The surface covered by the binder consisted of a helix and a neighboring pair of strands on the target, an ArsR family transcriptional regulator. The helix offered leucines among charged side chains, and the strands added a lysine and aromatic rings. The starting design, an 87-residue minibinder, lay against this surface with its first and third helices.

Target sequence: MNDYKNQILEILKNSEQPMDVEKIREAAGIGNWNTALKHLLELKLQGIIEGQKTTKSWVFWIKKEASER

Starting binder sequence: SEVREIFDDIWDIYMFMKRAVKDGVDDEVIDRVFRERVRSFLRRLIARGVDGELIRRAVEILGEIAKEILREIAESYVLRALAEALQ

The two are predicted to dock like this:
Amino acid sequence: MNDYKNQILEILKNSEQPMDVEKIREAAGIGNWNTALKHLLELKLQGIIEGQKTTKSWVFWIKKEASER
Amino acid sequence: SEVREIFDDIWDIYMFMKRAVKDGVDDEVIDRVFRERVRSFLRRLIARGVDGELIRRAVEILGEIAKEILREIAESYVLRALAEALQ
């Protein structure tokens, strides 16, 4: 079936800011909010992405390397 | 894989709790079952010698799940109060 994880990673790589689950769901073409959240939380457990619960949703991002430059 | 197995357990806890809230299970039962499942899960990870950073990420995710379950329960109280006010 579809590999939503790869689609999610591309979406987050192209984003300048943390994205909430609904925006990620729409961009990846995922029909179910829980399905999107499931993939995002698995990626977070793997350590590939970061994320946190907000008041009514969750936001996710790819950690950018900090530079002292 | 180990990470997939751990995640499946976390997700099973979450989905079970979401179903219980949706089905109107008593809040005291929800709280007790959630605490028992999380405690058992974490004890198994520790006993298996799972990497500490993976456990830390699992704990963080479970904490965020707990916040969402509590939000759903609290929302149900507000919706019930609204329904009573509209009578």

All structures and outcomes described here were computed from a structural model and, though plausible, remain untested by experiment. Each mutant was made from the best design so far and compared with it, and every substitution was in the binder.

## Mutant 1: positions 6 and 11

In the first helix, isoleucine 6 was changed to phenylalanine and tryptophan 11 to tyrosine. Ile6 had rested on target Leu45, and Trp11 on target Asn34, Leu37 and Lys38. Predicted affinity fell sharply, and the pair was discarded. The binder could no longer be placed reliably, so crowding at position 6 and loss of the broad indole at position 11 both remained possible causes.

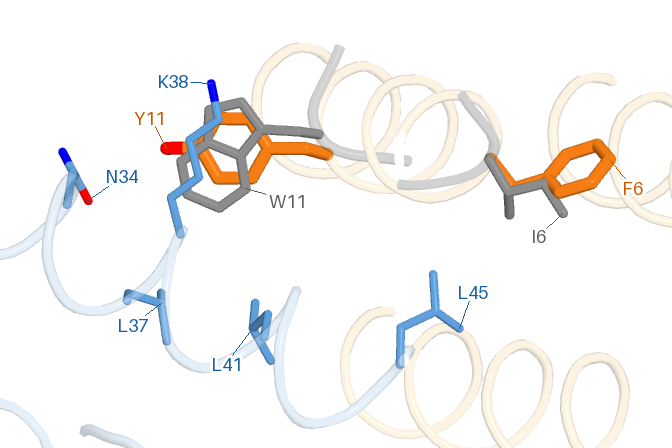
Isoleucine 6 to phenylalanine and tryptophan 11 to tyrosine, with old side chains gray, new ones orange, and target residues, including Leu37, Lys38 and Leu45, blue. Each close-up shows one of several predicted models, with close polar atoms joined by dashes; a bond that most other predictions lack is treated as absent in the text.

## Mutant 2: position 14

Tyrosine 14, a first-helix residue that only grazed target Leu37, was changed to glutamine. The mutant ranked far lower than the starting design and gave no dependable bound structure. So faint a contact did not explain the loss, although the ring may have supported the binder's own fold.

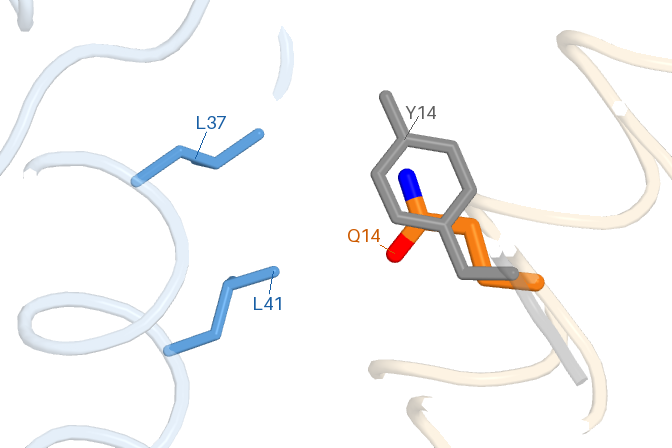
Tyrosine 14 to glutamine, with target Leu37 and Leu41.

## Mutant 3: position 6

Changing isoleucine 6 to valine shortened a side chain that touched target Leu45. Computed binding was essentially unchanged, and the starting design was retained. Valine still reached that leucine, and binder Trp11 gained contact with target Leu41. A smaller branched hydrophobic residue apparently sufficed.

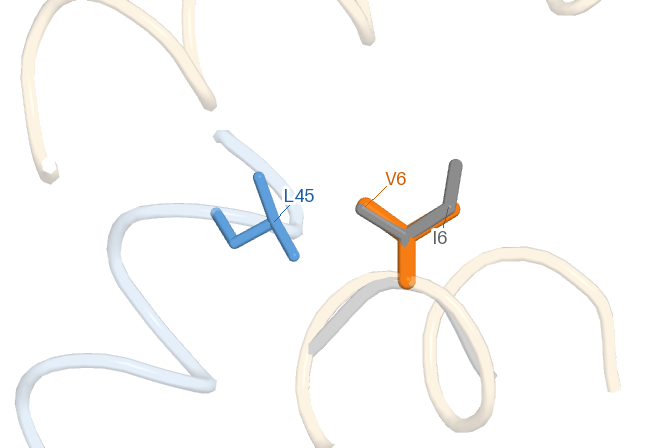
Isoleucine 6 to valine, beside target Leu45.

## Mutant 4: position 7

Phenylalanine 7 was changed to tyrosine. Its ring had extended from the first helix to sit among target Lys38, Leu41, Glu42 and Leu45. The predicted effect was strongly negative, and no trustworthy complex emerged. The only addition was a hydroxyl, which probably lacked room or a hydrogen-bond partner in this snug site.

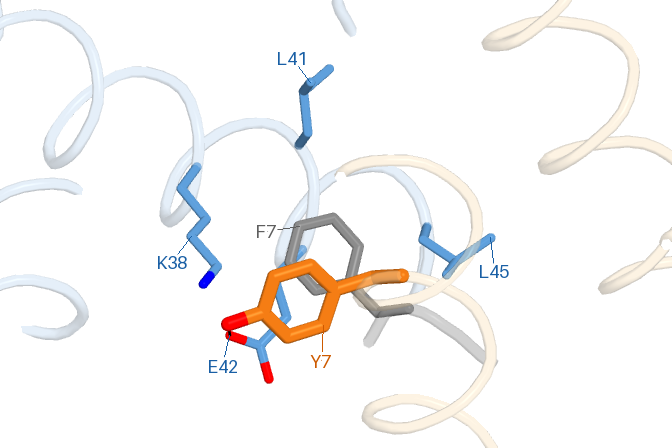
Phenylalanine 7 to tyrosine, among target Lys38, Leu41, Glu42 and Leu45.

## Mutant 5: position 68

In the third helix, glutamate 68, which formed a salt bridge with target Lys53, was changed to lysine. This mutant was inferior by the score and was set aside. The new lysine lay against target Trp33, Lys53 and Trp58, but the salt bridge was gone. Those contacts apparently could not offset placing one positive charge beside another.

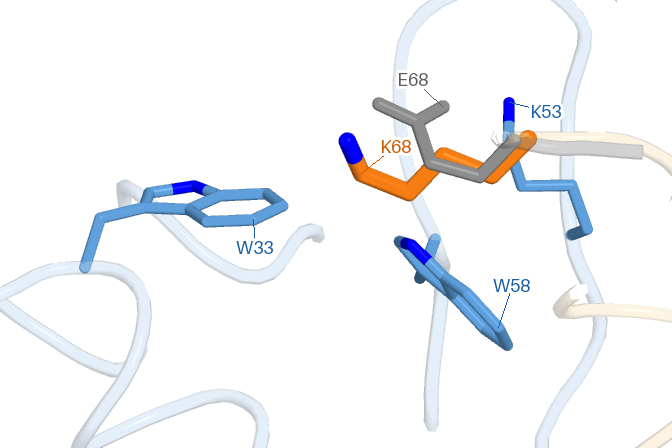
Glutamate 68 to lysine, with target Trp33, Lys53 and Trp58.

## Mutant 6: positions 68 and 72

Glutamate 68 was changed to aspartate and, one turn along the helix, glutamate 72 to lysine. The former had paired with target Lys53, while the latter had no lasting target contact. Predicted affinity rose, and both substitutions were carried forward in the new best design so far.

Binder Asp68 kept the salt bridge and also touched target Trp58, whereas binder Lys72 stayed out of the interface. In the first helix, Trp11 reached target Leu41, Tyr14 met target Trp58, and Lys18 hydrogen-bonded to target Asn34. The shorter acid may have let the binder settle closer, but neither substitution was tested alone.

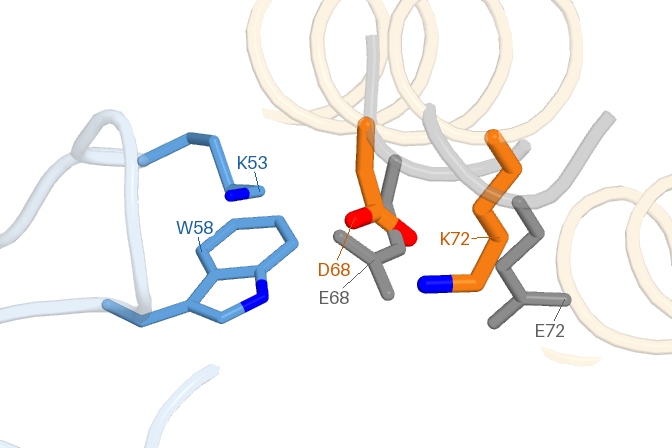
Glutamate 68 to aspartate and glutamate 72 to lysine, with target Lys53 and Trp58.

## Mutant 7: positions 6 and 54

Two residues that leaned on target Leu45 were altered: isoleucine 6 to leucine and, in the third helix, leucine 54 to phenylalanine. Computed binding went down, and neither was kept. The phenylalanine still met target Leu45, but binder Leu6 and Val3 did not. The altered shapes probably loosened the fit around that leucine, though their separate effects were unknown.

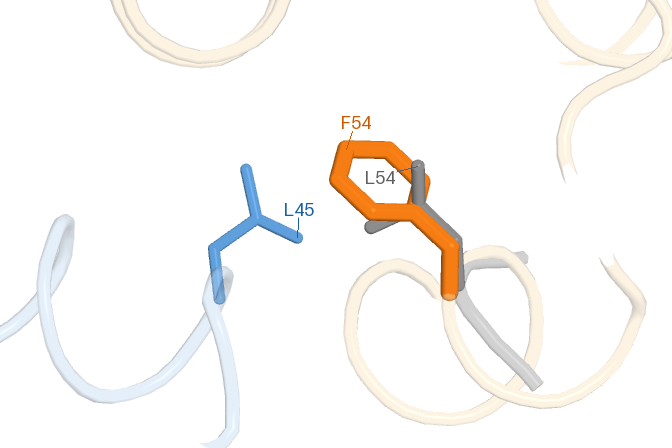
Leucine 54 to phenylalanine, beside target Leu45.

## Mutant 8: position 54

Leucine 54 was changed to lysine, putting a charge where a nonpolar side chain had covered target Leu45. The mutant ranked lower than the best design so far. Lysine only brushed that leucine, and binder Asp68 lost contact with target Trp58. Poorer hydrophobic cover was the likely cost.

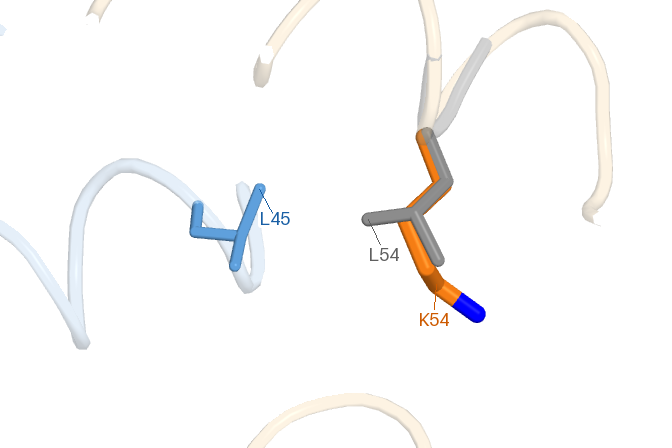
Leucine 54 to lysine, next to target Leu45.

## Mutant 9: positions 61 and 64

Isoleucine 61 to methionine was combined with glutamate 64 to arginine, both in the third helix. The isoleucine had touched target Lys44 and Leu45. The glutamate had lain against target Gln52, Lys53 and Trp58, hydrogen-bonding to the Lys53 backbone. A large fall in predicted affinity followed, and the binder's placement became uncertain. Arginine may have been repelled by the target's lysines, although this pair alone could not establish that.

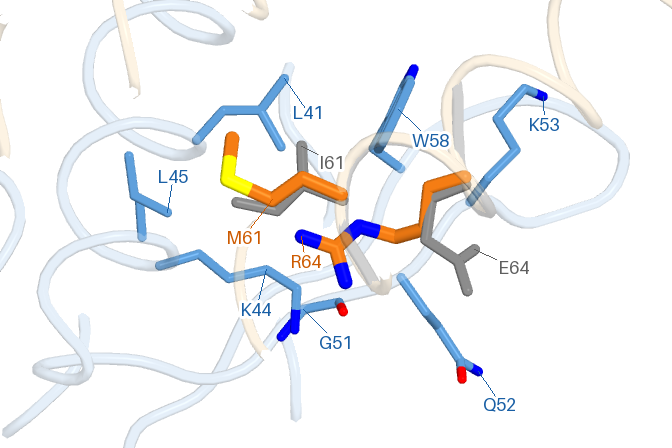
Isoleucine 61 to methionine and glutamate 64 to arginine, overlaid on the earlier design's pose, with target Lys44, Leu45, Lys53 and Trp58.

## Mutant 10: position 60

Glutamate 60 of the third helix was changed to aspartate. It had rested on target Lys44 in a salt bridge, close to the like charge of target Glu50. The predicted effect was neutral, and glutamate stayed. Aspartate preserved the salt bridge while losing both the close packing and the nearby repulsion, suggesting that either acid could serve.

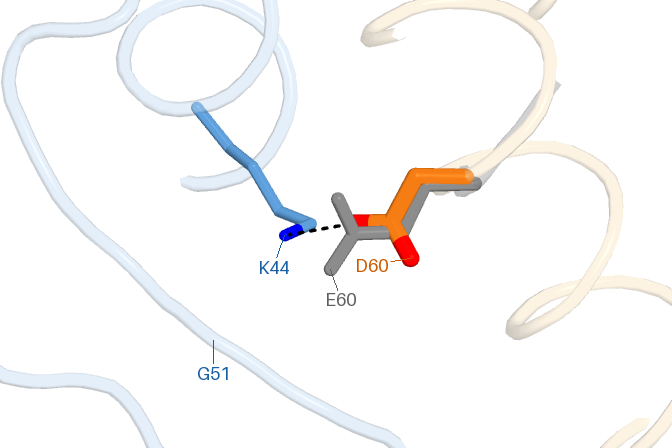
Glutamate 60 to aspartate, with target Lys44 and Gly51.

## Mutant 11: positions 61 and 71

Isoleucine 61 to methionine was next paired with arginine 71 to lysine. The isoleucine had contacted target Lys44 and Leu45, while the arginine, farther along the third helix, hydrogen-bonded to the backbone of target Thr55 and lay near target Lys53. The mutant ranked about level and was not adopted.

Methionine kept the isoleucine's contacts and added target Leu41, while the lysine made no stable target contact. This tolerance of methionine pointed to binder Arg64 as the likelier cause of the loss in mutant 9.

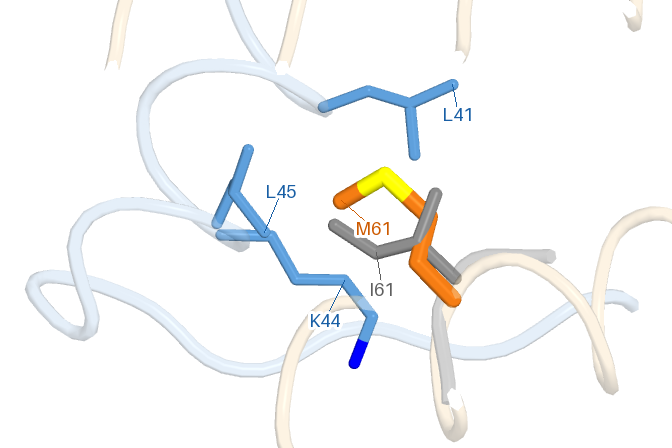
Isoleucine 61 to methionine, with target Leu41, Lys44 and Leu45.

## Mutant 12: positions 54 and 57

Leucine 54 was changed to tyrosine and arginine 57 to histidine. Both had touched target Leu45, with the arginine also hydrogen-bonding to its backbone and reaching target Gly47. Computed binding went down steeply.

Histidine kept the hydrogen bond but not the glycine contact, tyrosine scarcely reached target Leu45, and several contacts elsewhere were lost. Since every mutant replacing binder Leu54 had fared worse, the tyrosine was a plausible cause, though not an isolated one.

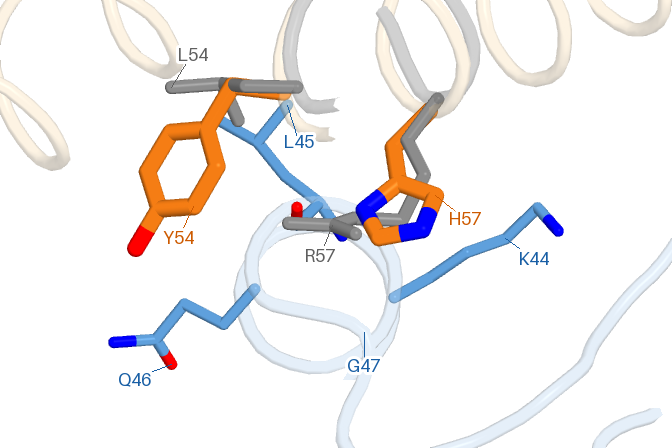
Leucine 54 to tyrosine and arginine 57 to histidine, with target Leu45, Gln46 and Gly47.

## Mutant 13: position 64

Glutamate 64 was changed to tryptophan. The acid had contacted target Gln52, Lys53 and Trp58 and made a hydrogen bond to the Lys53 backbone. The mutant was superior by the score and became the best design so far.

Tryptophan kept those neighbors and extended to target Leu41, Lys44 and Gly51, while binder Ile61 also gained contact with target Leu41. Filling the space between the target's helix and strands with a largely nonpolar side chain probably outweighed the lost hydrogen bond.

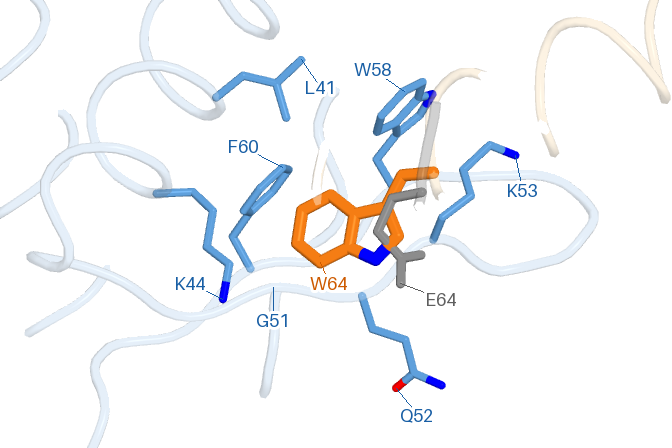
Glutamate 64 to tryptophan, among target Leu41, Lys44, Gly51, Gln52, Lys53 and Trp58.

## Mutant 14: positions 4 and 71

Arginine 4, in the first helix, was changed to serine, and arginine 71 to glycine. The former had made a salt bridge with target Glu42 near target Lys5, and the latter a hydrogen bond to the backbone of target Thr55 near target Lys53. Predicted affinity held steady, and the arginines were retained.

Serine hydrogen-bonded to target Glu42, and glycine had no persistent contact. Each arginine's favorable interaction may have been partly cancelled by the positive charge nearby.

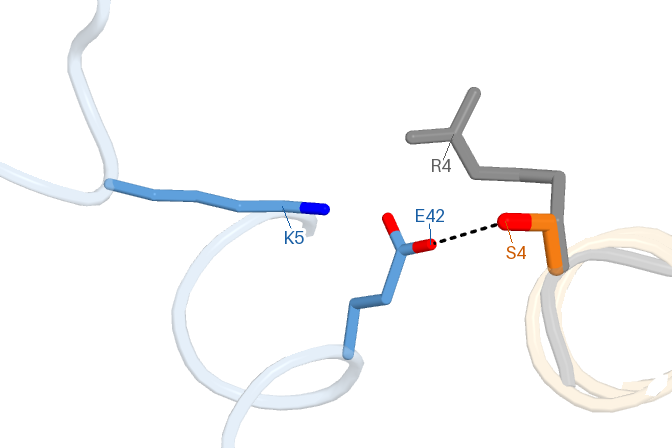
Arginine 4 to serine, with target Lys5 and Glu42.

## Mutant 15: position 53

Glutamate 53, a third-helix residue without a regular partner on the target, was changed to arginine. The ranking hardly moved, so the substitution was dropped. Arginine did not engage the target either, which probably explained why reversing the charge mattered so little.

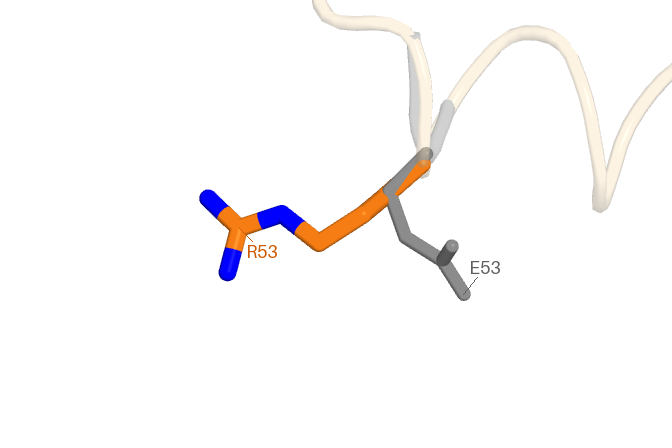
Glutamate 53 to arginine on the binder, with no target residue near enough to be drawn.

## Mutant 16: position 57

Arginine 57, which touched target Leu45 and Gly47 and hydrogen-bonded to the Leu45 backbone, was changed to asparagine. The two designs were comparable by the score, and arginine remained. Asparagine lost the glycine contact but preserved both interactions with the leucine, so neither length nor positive charge seemed necessary. This added to the suspicion that the tyrosine had driven the loss in mutant 12.

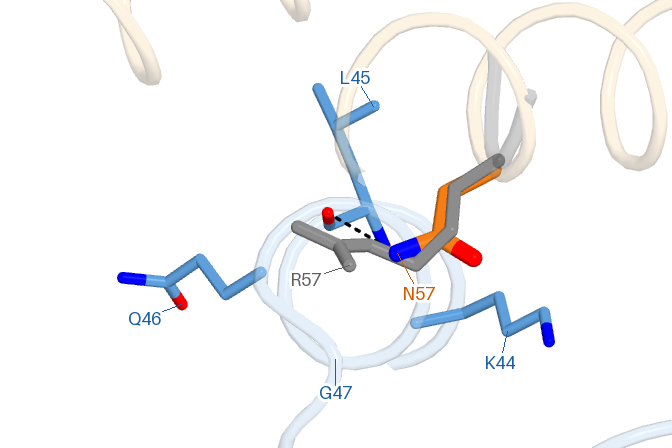
Arginine 57 to asparagine, with target Lys44, Leu45, Gln46 and Gly47.

## Mutant 17: position 7

Changing phenylalanine 7 to methionine removed the ring seated among target Lys38, Leu41, Glu42 and Leu45. Computed binding stayed about the same, and phenylalanine was kept. Methionine reached all of these except target Lys38, which gained a salt bridge with binder Asp8. A flexible nonpolar chain apparently fitted where tyrosine's rigid, hydroxyl-tipped ring had not.

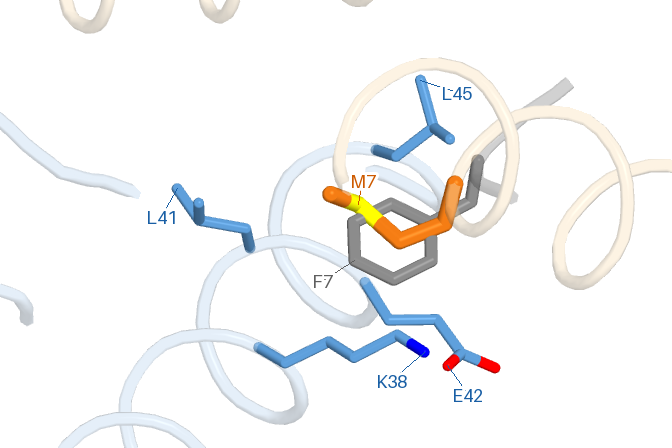
Phenylalanine 7 to methionine, among target Lys38, Leu41, Glu42 and Leu45.

## Mutant 18: position 64

Tryptophan 64, which spanned from target Leu41 and Lys44 to the target's strands, was changed to methionine. The predicted effect was negligible, leaving tryptophan in place. Methionine gave up target Leu41, picked up target Phe60 and kept the other contacts. The earlier gain therefore probably came from nonpolar filling and did not require an indole.

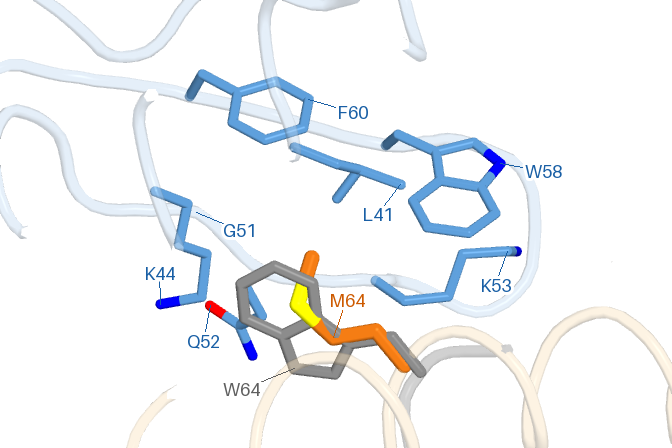
Tryptophan 64 to methionine, with target Leu41, Lys44, Lys53, Trp58 and Phe60.

## The final design and what the predictions favored

The overall best was mutant 13, which carried glutamate 64 to tryptophan, glutamate 68 to aspartate and glutamate 72 to lysine. It ranked far higher than the starting design, and its interface was predicted with confidence.

Final binder sequence: SEVREIFDDIWDIYMFMKRAVKDGVDDEVIDRVFRERVRSFLRRLIARGVDGELIRRAVEILGWIAKDILRKIAESYVLRALAEALQ

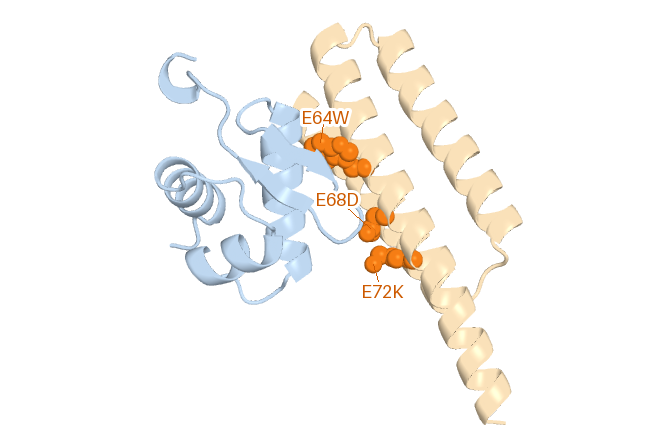
The whole final complex, with the target pale blue, the binder pale orange, and side chains that differ from the start as orange spheres.

The predictions favored a closely fitted nonpolar surface around target Leu41 and Leu45. On the binder, this meant phenylalanine or methionine at position 7, isoleucine or valine at 6, leucine at 54, and isoleucine or methionine at 61, supported by Val3 and Ile10. Binder Trp11 and Tyr14 extended the cover toward target Leu37 and appeared worth keeping, although Trp11 was only replaced as part of a pair. Between the target's helix and strands, the preferred residue at binder position 64 was large and hydrophobic, either tryptophan or methionine.

Around this core, the predictions favored an acid at binder position 68 facing target Lys53, with aspartate ranking best in combination with binder Lys72. Either acid at position 60 paired with target Lys44, and either arginine or asparagine at 57 supplied a hydrogen bond to the backbone of target Leu45. Binder positions 4, 53 and 71 tolerated the substitutions tried.

The clearest choices to avoid, by these predictions, were tyrosine at binder position 7, glutamine at 14, and lysine at 54 or 68. Evidence from paired substitutions also argued, less directly, against arginine at 64, aromatic rings at 54, and leucine or phenylalanine at 6.